# Substitutions in a minibinder against a DUF3055 domain-containing protein

The target was a DUF3055 domain-containing protein from Alicyclobacillus cycloheptanicus.

Target sequence: MTTDSRPVPPLAAGLASAASAHVGKDETMQSDAILYDDTEQTSTRFVGYTGDHSRFDVAITTTDHFYGKKLVFVIQSGRTAIMNDDDAANLAYVMDIFNIQDEAEGAELSEFLQANL

Starting binder sequence: NSSDVMFVSAENMPIVILLFPLQYHFWKKLKEAEAAAEGDEEREAQLEEVRDALNAVVKRFSGLLKKPGASSEEYYQVYNMFMVIADWFKQN

Predicted structure:
Amino acid sequence: MTTDSRPVPPLAAGLASAASAHVGKDETMQSDAILYDDTEQTSTRFVGYTGDHSRFDVAITTTDHFYGKKLVFVIQSGRTAIMNDDDAANLAYVMDIFNIQDEAEGAELSEFLQANL
Amino acid sequence: NSSDVMFVSAENMPIVILLFPLQYHFWKKLKEAEAAAEGDEEREAQLEEVRDALNAVVKRFSGLLKKPGASSEEYYQVYNMFMVIADWFKQN
Repeated sequence: MTTDSRPVPPLAAGLASAASAHVGKDETMQSDAILYDDTEQTSTRFVGYTGDHSRFDVAITTTDHFYGKKLVFVIQSGRTAIMNDDDAANLAYVMDIFNIQDEAEGAELSEFLQANL
Repeated sequence: NSSDVMFVSAENMPIVILLFPLQYHFWKKLKEAEAAAEGDEEREAQLEEVRDALNAVVKRFSGLLKKPGASSEEYYQVYNMFMVIADWFKQN
């Protein structure tokens, strides 16, 4: 292929290659260097909720890292998600993300998160 | 950006949670490098190329967040694109 009659900067070529490469889970292994290390002072709200159909303990972290969305940890689910109040309004999404099978439990969590995100 | 609906599956949420800090990190790193390069025309030109690369990665990542059924492979490709930029900073 003779498309490189002009120099292609190494960065652009590397980026194009990475964008099209087939990736398995373990095919990204590298040397043991720190790739990034950022410290942020954050606010985390720990709150427990008991409704008619559910009990949830959540940690809600406000951070600049998610561009206005918050990091939501629902302890009973063992799951963490990036969410805002619009995401929380989507019942099916909340149930999928936090592995909730019962619609009544899901509805209570959805309402709680809408009010508190 | 915070008002946009995301279509991130439970399977892909962990990699998405990782990709946002990577995005934040490289914007911050680029901003700092640009400030340090003020007045150095050669360095400024290099960093403009890096800015274009970072914009391309972020655009691809943003597109995946709005794509129903985006695969984990597509998200890992974004991760590898960030690593290309990381390698550039490591060498320059």

All structures and outcomes below were computed, and none was tested experimentally.

## Trial 1: Phe20Lys and Tyr24Gln

Phe20Lys with Tyr24Gln weakened predicted binding relative to the starting design, the first incumbent. In binder helix 1, Phe20 had rested against target Phe66, Tyr67 and Ile82, and Tyr24 against target Asp64 and His65. The variant could not be placed reliably, possibly because a charged lysine suited that hydrophobic patch poorly.

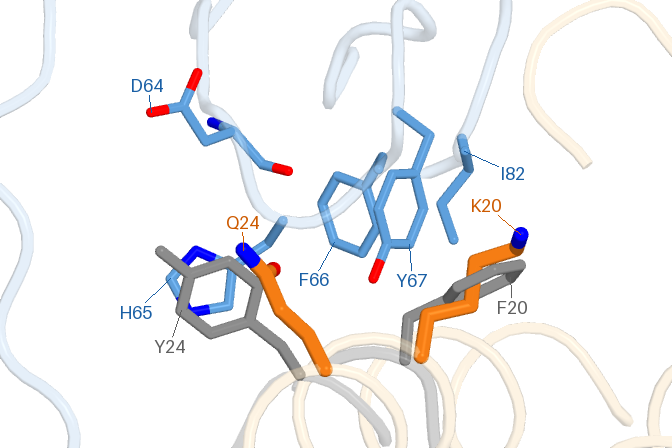
Phe20Lys and Tyr24Gln near target Asp64, His65, Phe66, Tyr67 and Ile82, with old side chains gray, new ones orange and target residues blue. Only one of the repeated predictions is pictured each time, with dashes for its possible hydrogen bonds; the text goes by what most predictions agree on, which may be fewer bonds.

## Trial 2: Val8Ile and Tyr79Phe

The Val8Ile, Tyr79Phe variant was predicted to bind much like the incumbent. Binder loop position 8 still only grazed target Tyr93 and Ile97, and position 79 in helix 3 grazed target Leu35. These conservative changes were peripheral, although binder Ala10 lost its backbone hydrogen bond to target Asp96.

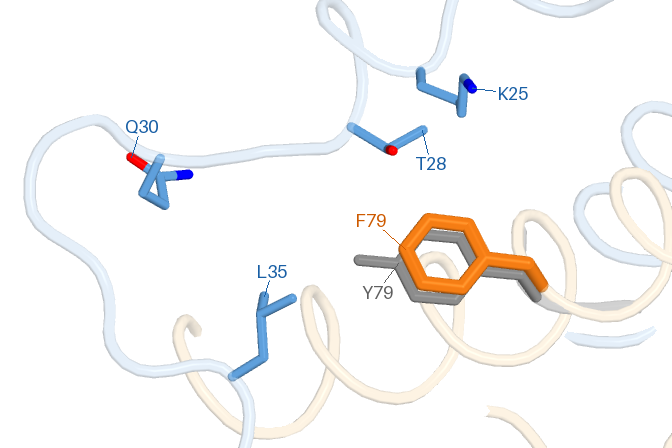
Tyr79Phe near target Thr28 and Leu35.

## Trial 3: Ser2Met and Leu22Val

With Ser2Met and Leu22Val, the modelled association improved, and this variant became the incumbent. In the binder's N-terminal loop, Ser2 had made a backbone hydrogen bond to target Asn84, whereas Met2 lay against target Tyr67, a suitable partner for a flexible nonpolar chain. Val22 preserved the contact with target Tyr36, and binder Gln23 gained a hydrogen bond to Tyr67. Better coverage of Tyr67 may have helped, but neither substitution was tested alone.

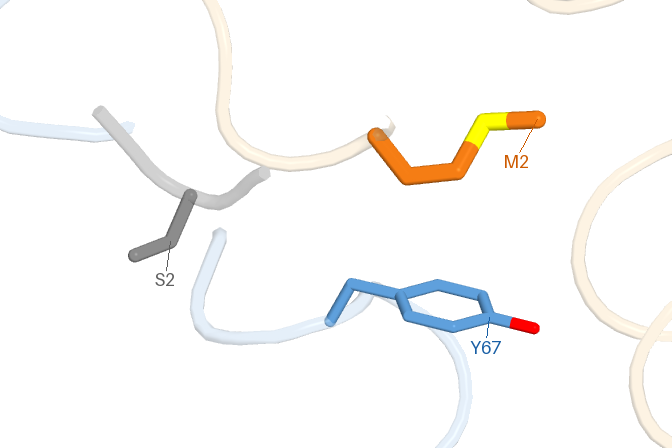
Ser2Met beside target Tyr67, with the old binder laid onto the new pose.

## Trial 4: Val22Leu, Gln23Phe, Tyr24Arg and His25Gln

Predicted binding was impaired by Val22Leu, Gln23Phe, Tyr24Arg and His25Gln, all in helix 1. Leu22 still met target Tyr36. Phe23 lay against target Tyr67 but could not hydrogen-bond to it, and Gln25 lost the histidine's hydrogen bond to target Asp38. Arg24 formed a salt bridge with Asp38, while binder Lys28 lost its own. The polar losses may have outweighed the new bridge.

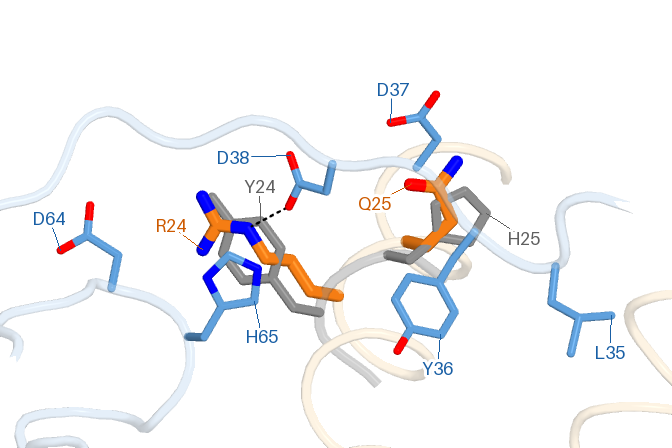
His25Gln and Tyr24Arg near target Tyr36, Asp38, Asp64 and His65.

## Trial 5: Gln23Ala, Glu73Arg, Gln77Glu and Met81Lys

Gln23Ala, Glu73Arg, Gln77Glu and Met81Lys together were expected to lower affinity. Ala23 no longer reached target Tyr67. In binder helix 3, Arg73 and Glu77 lost their predecessors' hydrogen bonds to target Ala21, His22 and Val23. Lys81 kept target Leu15 but released Ala18 and Ala19. Either the loss at Tyr67 or the charge changes beside this largely nonpolar stretch could have been responsible.

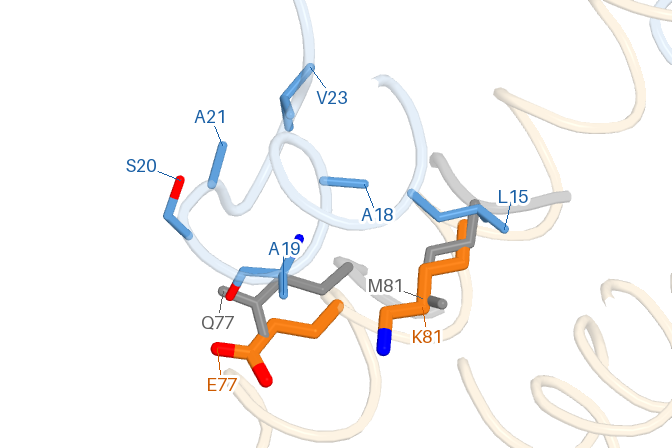
Met81Lys and Gln77Glu near target Leu15, Ala18, Ala19 and Ala21.

## Trial 6: Glu11Gln and Phe20Leu

Carrying Glu11Gln and Phe20Leu, the binder was predicted to attach far less firmly, and no dependable pose emerged. Binder Glu11 had lacked a stable target contact, making position 20 the likelier cause. Leucine is hydrophobic but lacks the broad ring that had met target Phe66, Tyr67 and Ile82.

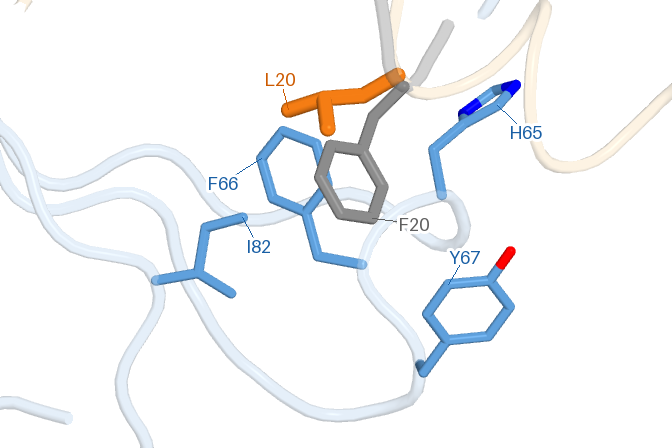
Phe20Leu near target His65, Phe66, Tyr67 and Ile82.

## Trial 7: Met2Gln, Ile17Phe, Gln23Val and Gln77Ala

Met2Gln, Ile17Phe, Gln23Val and Gln77Ala sharply worsened computed binding and left the pose uncertain. Binder Ile17 had fitted against target strand residues Leu71, Thr80 and Ile82, where a phenylalanine may have been too bulky. The other substitutions replaced two partners of target Tyr67 and a hydrogen bond to the target Ala21 backbone, so the cause was unresolved.

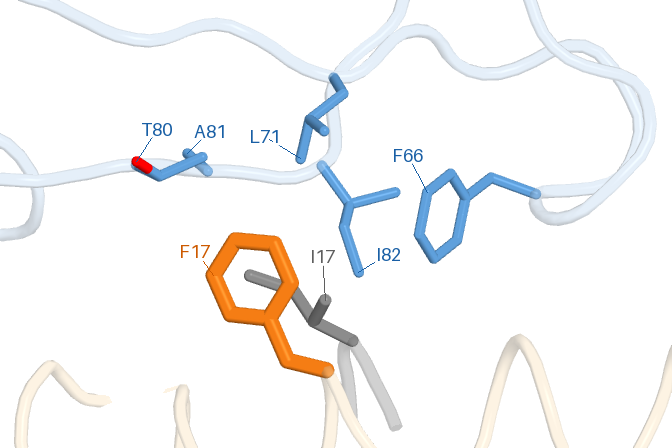
Ile17Phe near target Leu71, Thr80 and Ile82.

## Trial 8: Ser3Phe, Lys28Glu, Ala53Leu and Tyr76His

Overall, the variant with Ser3Phe, Lys28Glu, Ala53Leu and Tyr76His bound about as well as the incumbent in the prediction. Phe3 settled against target Tyr67, Leu53 in helix 2 reached target Ala12 as well as Leu11, and His76 retained target Val23. Reversing the charge at binder position 28 removed its salt bridge to target Asp38. The added packing may have offset that loss.

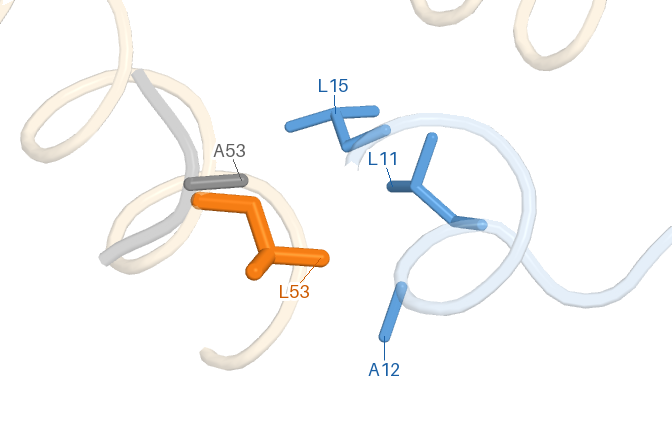
Ala53Leu near target Leu11, Ala12 and Leu15.

## Trial 9: His25Ala and Gln77Leu

With His25Ala and Gln77Leu, the modelled association held. Ala25 gave up a hydrogen bond to target Asp38 and most contact with target Tyr36, while binder Tyr24 and Phe26, respectively, gained contacts with those residues. Leu77 kept target Ala19 but lost the hydrogen bond to the target Ala21 backbone. Neither bond appeared essential here.

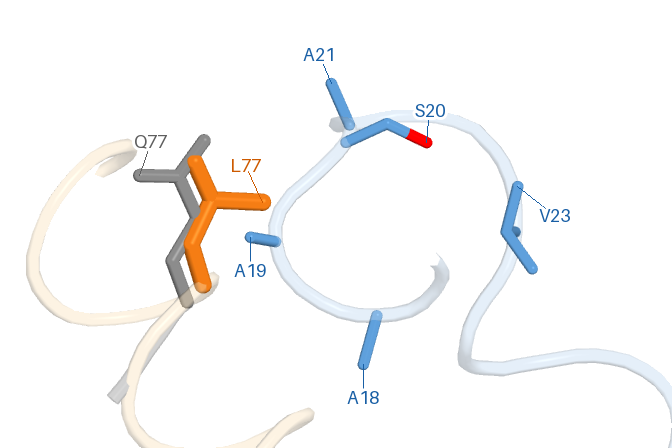
Gln77Leu near target Ala19 and Ala21.

## Trial 10: Val5Pro and Lys66Arg

Predicted binding was essentially unchanged by Val5Pro and Lys66Arg. Binder loop position 5 only brushed target Lys69 and Asp87 with either residue, and position 66 in helix 2 stayed positively charged and without a stable partner. Binder Gln23 lost its hydrogen bond to target Tyr67 at no evident cost.

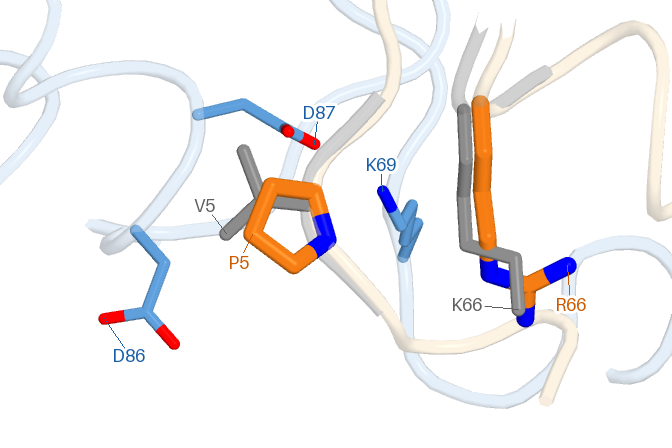
Val5Pro and Lys66Arg, with target Lys69, Asp86 and Asp87.

## Trial 11: Ser9Glu and Trp88Arg

Ser9Glu with Trp88Arg was expected to lower affinity greatly, and no reliable complex was obtained. Binder Ser9 had lain near target Asp96, which could repel a glutamate. Trp88 in helix 3 had covered target Leu11, and arginine would be a poor replacement for that large aromatic surface. Either could have contributed.

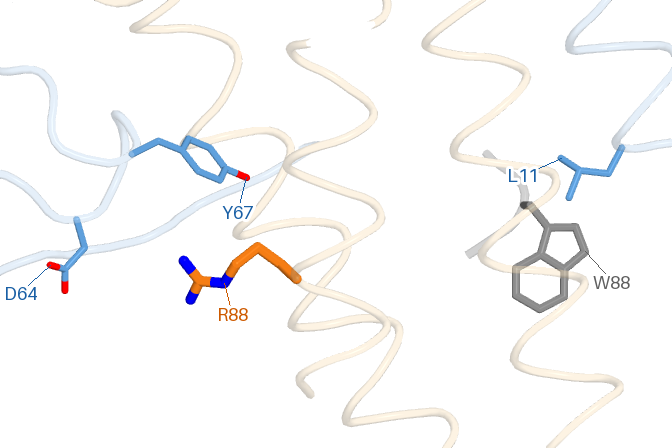
Trp88Arg with target Leu11, Asp64 and Tyr67, the variant laid onto the earlier design's pose.

## Trial 12: Val8Trp and Glu49Lys

Carrying Val8Trp and Glu49Lys, the binder was predicted to attach less firmly. Despite its size, Trp8 merely skimmed target Tyr93. Lys49 in helix 2 lost most of the glutamate's contact with target Pro9 and Leu11. Binder Asp4 and Met6 also lost backbone hydrogen bonds to target Lys69 and Asp87, suggesting that the loop had shifted.

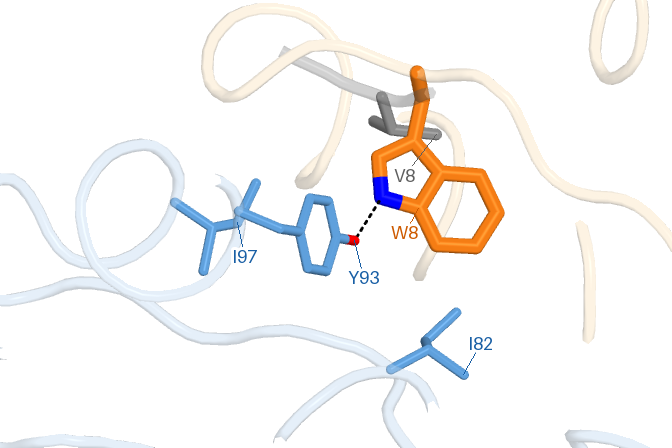
Val8Trp near target Ile82, Tyr93 and Ile97.

## Trial 13: Ala56Asp, Glu73Tyr, Gln77Met and Tyr79Leu

Ala56Asp, Glu73Tyr, Gln77Met and Tyr79Leu left computed binding steady. Binder positions 56 and 79 had contributed little contact and now had no stable partners. Tyr73 and Met77 lost the hydrogen bonds to target Ala21, His22 and Val23, and binder Arg60 released target Ala19. This polar network therefore appeared dispensable, and its loss alone probably did not explain trial 5.

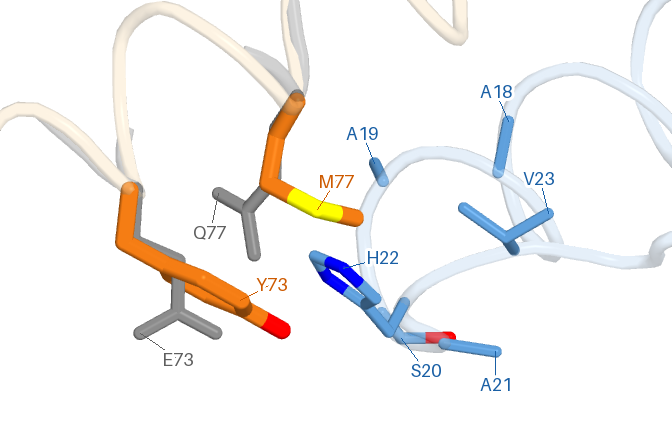
Gln77Met and Glu73Tyr near target Ala19, Ala21, His22 and Val23.

## Trial 14: Ala10Ser and Tyr24Arg

The Ala10Ser, Tyr24Arg variant was predicted to bind far more strongly and became the incumbent. At the start of helix 1, where alanine had made only glancing contact, Ser10 hydrogen-bonded to target Asp96 and lay against Ile97. Tyr24 had rested on target Asp64 and His65, whereas Arg24 formed salt bridges with target Asp38 and Glu40 and a hydrogen bond to His65. A long cationic side chain plausibly suited this acidic patch. However, Arg24 had also appeared in the weaker variant of trial 4, bridging only Asp38, so its benefit may depend on its neighbours, and Ser10 may share the credit.

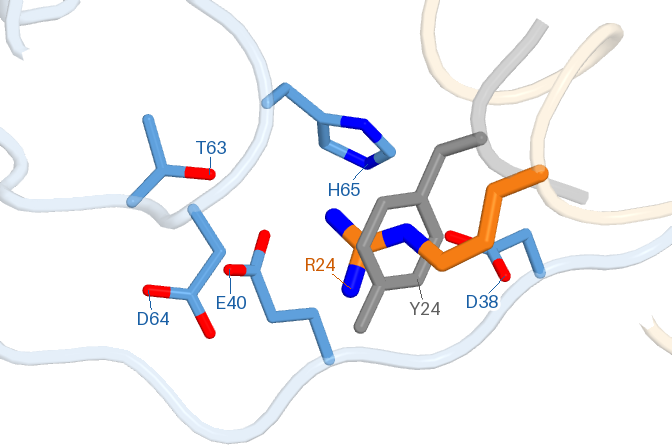
Tyr24Arg near target Asp38, Glu40, Asp64 and His65.

## Trial 15: Arg60His and Tyr79Arg

With Arg60His and Tyr79Arg, the modelled association deteriorated markedly. His60 lost the arginine's hydrogen bond to the target Ala19 backbone, although trials 9 and 13 had tolerated that loss. Binder Tyr79 had lain against target Tyr36 in this incumbent, whereas Arg79 met target Leu35. A charge beside these hydrophobic residues may have been unfavourable, but the contacts did not fully explain so large a decline.

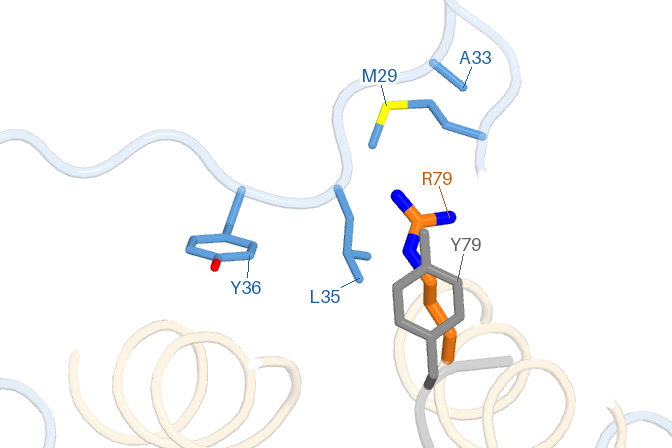
Tyr79Arg near target Leu35 and Tyr36.

## Trial 16: Val22Gly, His25Ala, Lys28Gln and Ala53Pro

Predicted binding was severely impaired by Val22Gly, His25Ala, Lys28Gln and Ala53Pro. Gly22 and Ala25 largely uncovered target Tyr36, and the hydrogen bond from binder His25 to the target Asp37 backbone disappeared. Position 28 had no stable partner before or after. Pro53 touched target Leu11 and Leu15, but proline and glycine both tend to destabilize helices. Since His25Ala had been tolerated in trial 9, those two were the stronger suspects.

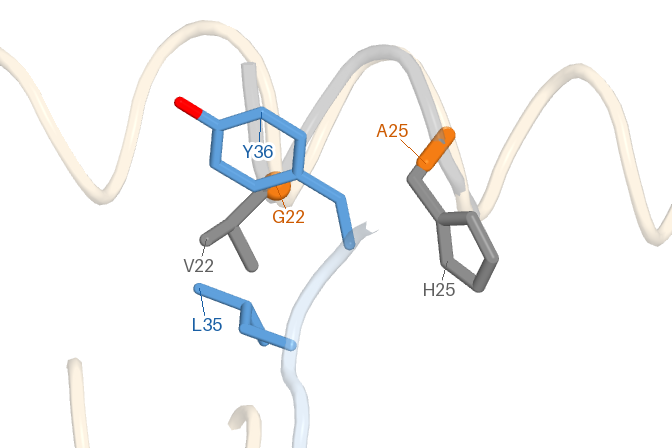
His25Ala and Val22Gly near target Leu35 and Tyr36, with the old binder laid onto the new pose.

## Trial 17: Ser10Glu, Phe20Leu, Pro21His and Gln77Phe

Ser10Glu, Phe20Leu, Pro21His and Gln77Phe were expected to reduce affinity substantially, and no pose could be trusted. Glu10 replaced a hydrogen-bond donor to target Asp96 with a like charge. Binder Phe20 and Pro21 had together covered target Asp38, His65, Phe66 and Tyr67, while Gln77 had bonded to the target Ala21 backbone. The result was consistent with a need for Phe20, without isolating it.

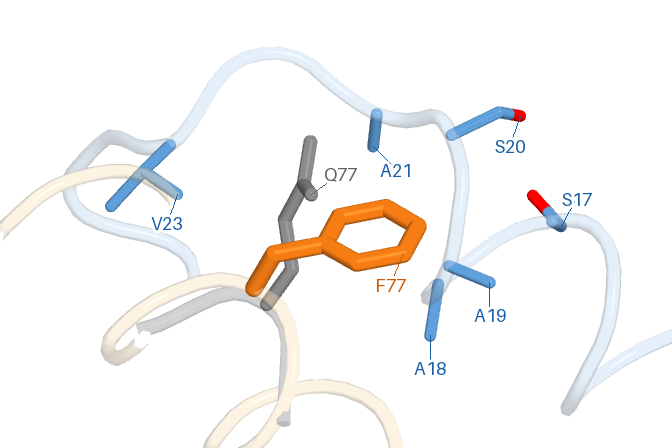
Gln77Phe near target Ala19 and Ala21, the variant laid onto the earlier design's pose.

## Trial 18: Met2Ile and Trp88Phe

Carrying Met2Ile and Trp88Phe, the binder was predicted to attach much less firmly. Ile2 retained target Tyr67, but the smaller Phe88 no longer held target Leu11. In the binder loop, Ser3, Met6 and Phe7 also lost contacts with target Tyr67, Lys69 and Tyr93, respectively. Together with trial 11, this suggested a role for the tryptophan, though branching at position 2 might instead have disturbed the loop.

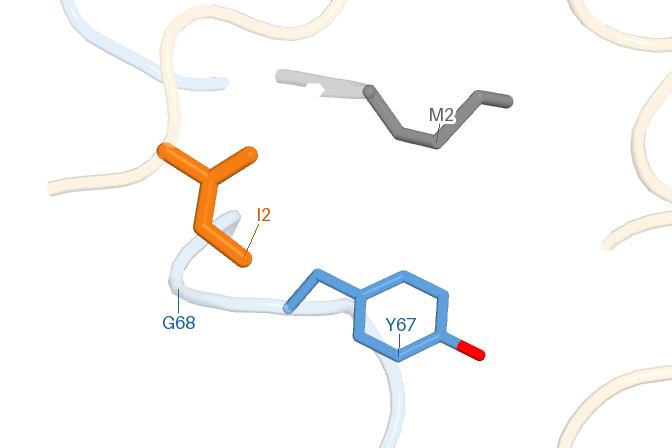
Met2Ile near target Tyr67 and Gly68, with the old binder laid onto the new pose.

## Trial 19: Gln23Arg, Ala56Thr, Met81Trp and Gln91Asp

Gln23Arg, Ala56Thr, Met81Trp and Gln91Asp improved computed binding, and the variant replaced the incumbent. Binder Gln23 had by then lost stable contact, whereas the longer Arg23 hydrogen-bonded to target Tyr67. Binder Met6 also regained target Ile82. Thr56, Trp81 and Asp91 had no stable target partners, although Met81 had touched target Leu15, Ala18 and Ala19. Arg23 offered the most direct explanation, but the contacts accounted for the gain only in part.

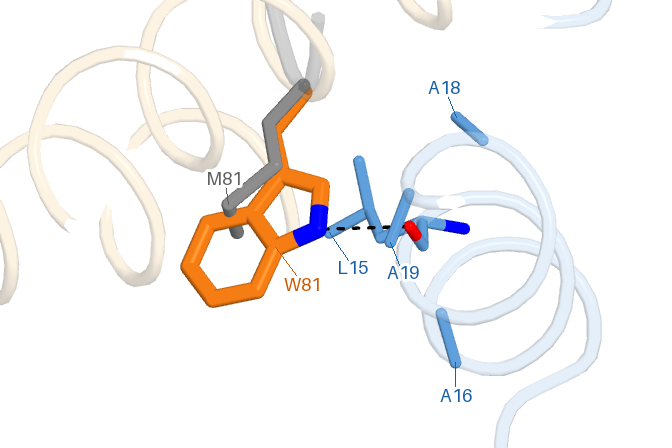
Met81Trp near target Leu15, Ala18 and Ala19.

## Final design

The best design was that of trial 19, which carried Ser2Met, Ala10Ser, Leu22Val, Gln23Arg, Tyr24Arg, Ala56Thr, Met81Trp and Gln91Asp. It was predicted to bind far better than the starting design, with a confidently modelled interface.

Final binder sequence: NMSDVMFVSSENMPIVILLFPVRRHFWKKLKEAEAAAEGDEEREAQLEEVRDALNTVVKRFSGLLKKPGASSEEYYQVYNWFMVIADWFKDN

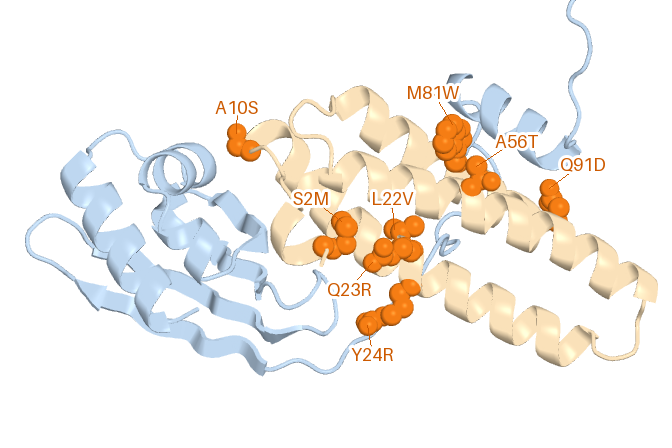
The final complex, with the target pale blue, the binder pale orange and side chains that differ from the start as orange spheres.

## What the predictions favored

The predictions favored an interface carried mainly by binder helix 1. Its hydrophobic centre placed Met13 and Ile17 against the target strands bearing Leu71, Thr80, Ala81 and Ile82, with aromatic Phe20 against target His65, Phe66 and Tyr67. Binder Leu18, Val22, His25, Phe26 and Met83 surrounded target Tyr36. In the binder loop, nonpolar Met2, Met6 and Phe7 covered target Tyr67, Ile82 and Tyr93.

Around this centre, the favored binder side chains were hydrogen-bond donors: a small serine at position 10 for target Asp96, an arginine at 23 for target Tyr67, and an arginine at 24 for target Asp38, Glu40 and His65. Nonpolar binder Ala53 and Val84 met target Leu11 and Leu15, whereas hydrogen bonds to the target stretch from Ala19 to Val23 appeared optional.

The predictions disfavored variants that replaced binder Phe20, enlarged Ile17, put glutamate near target Asp96, put arginine at binder position 79, or introduced Gly22 and Pro53 into the helices. They also disfavored both variants that replaced binder Trp88, although it had no stable target contact in the final model. Because every trial combined substitutions, these preferences remained inferences.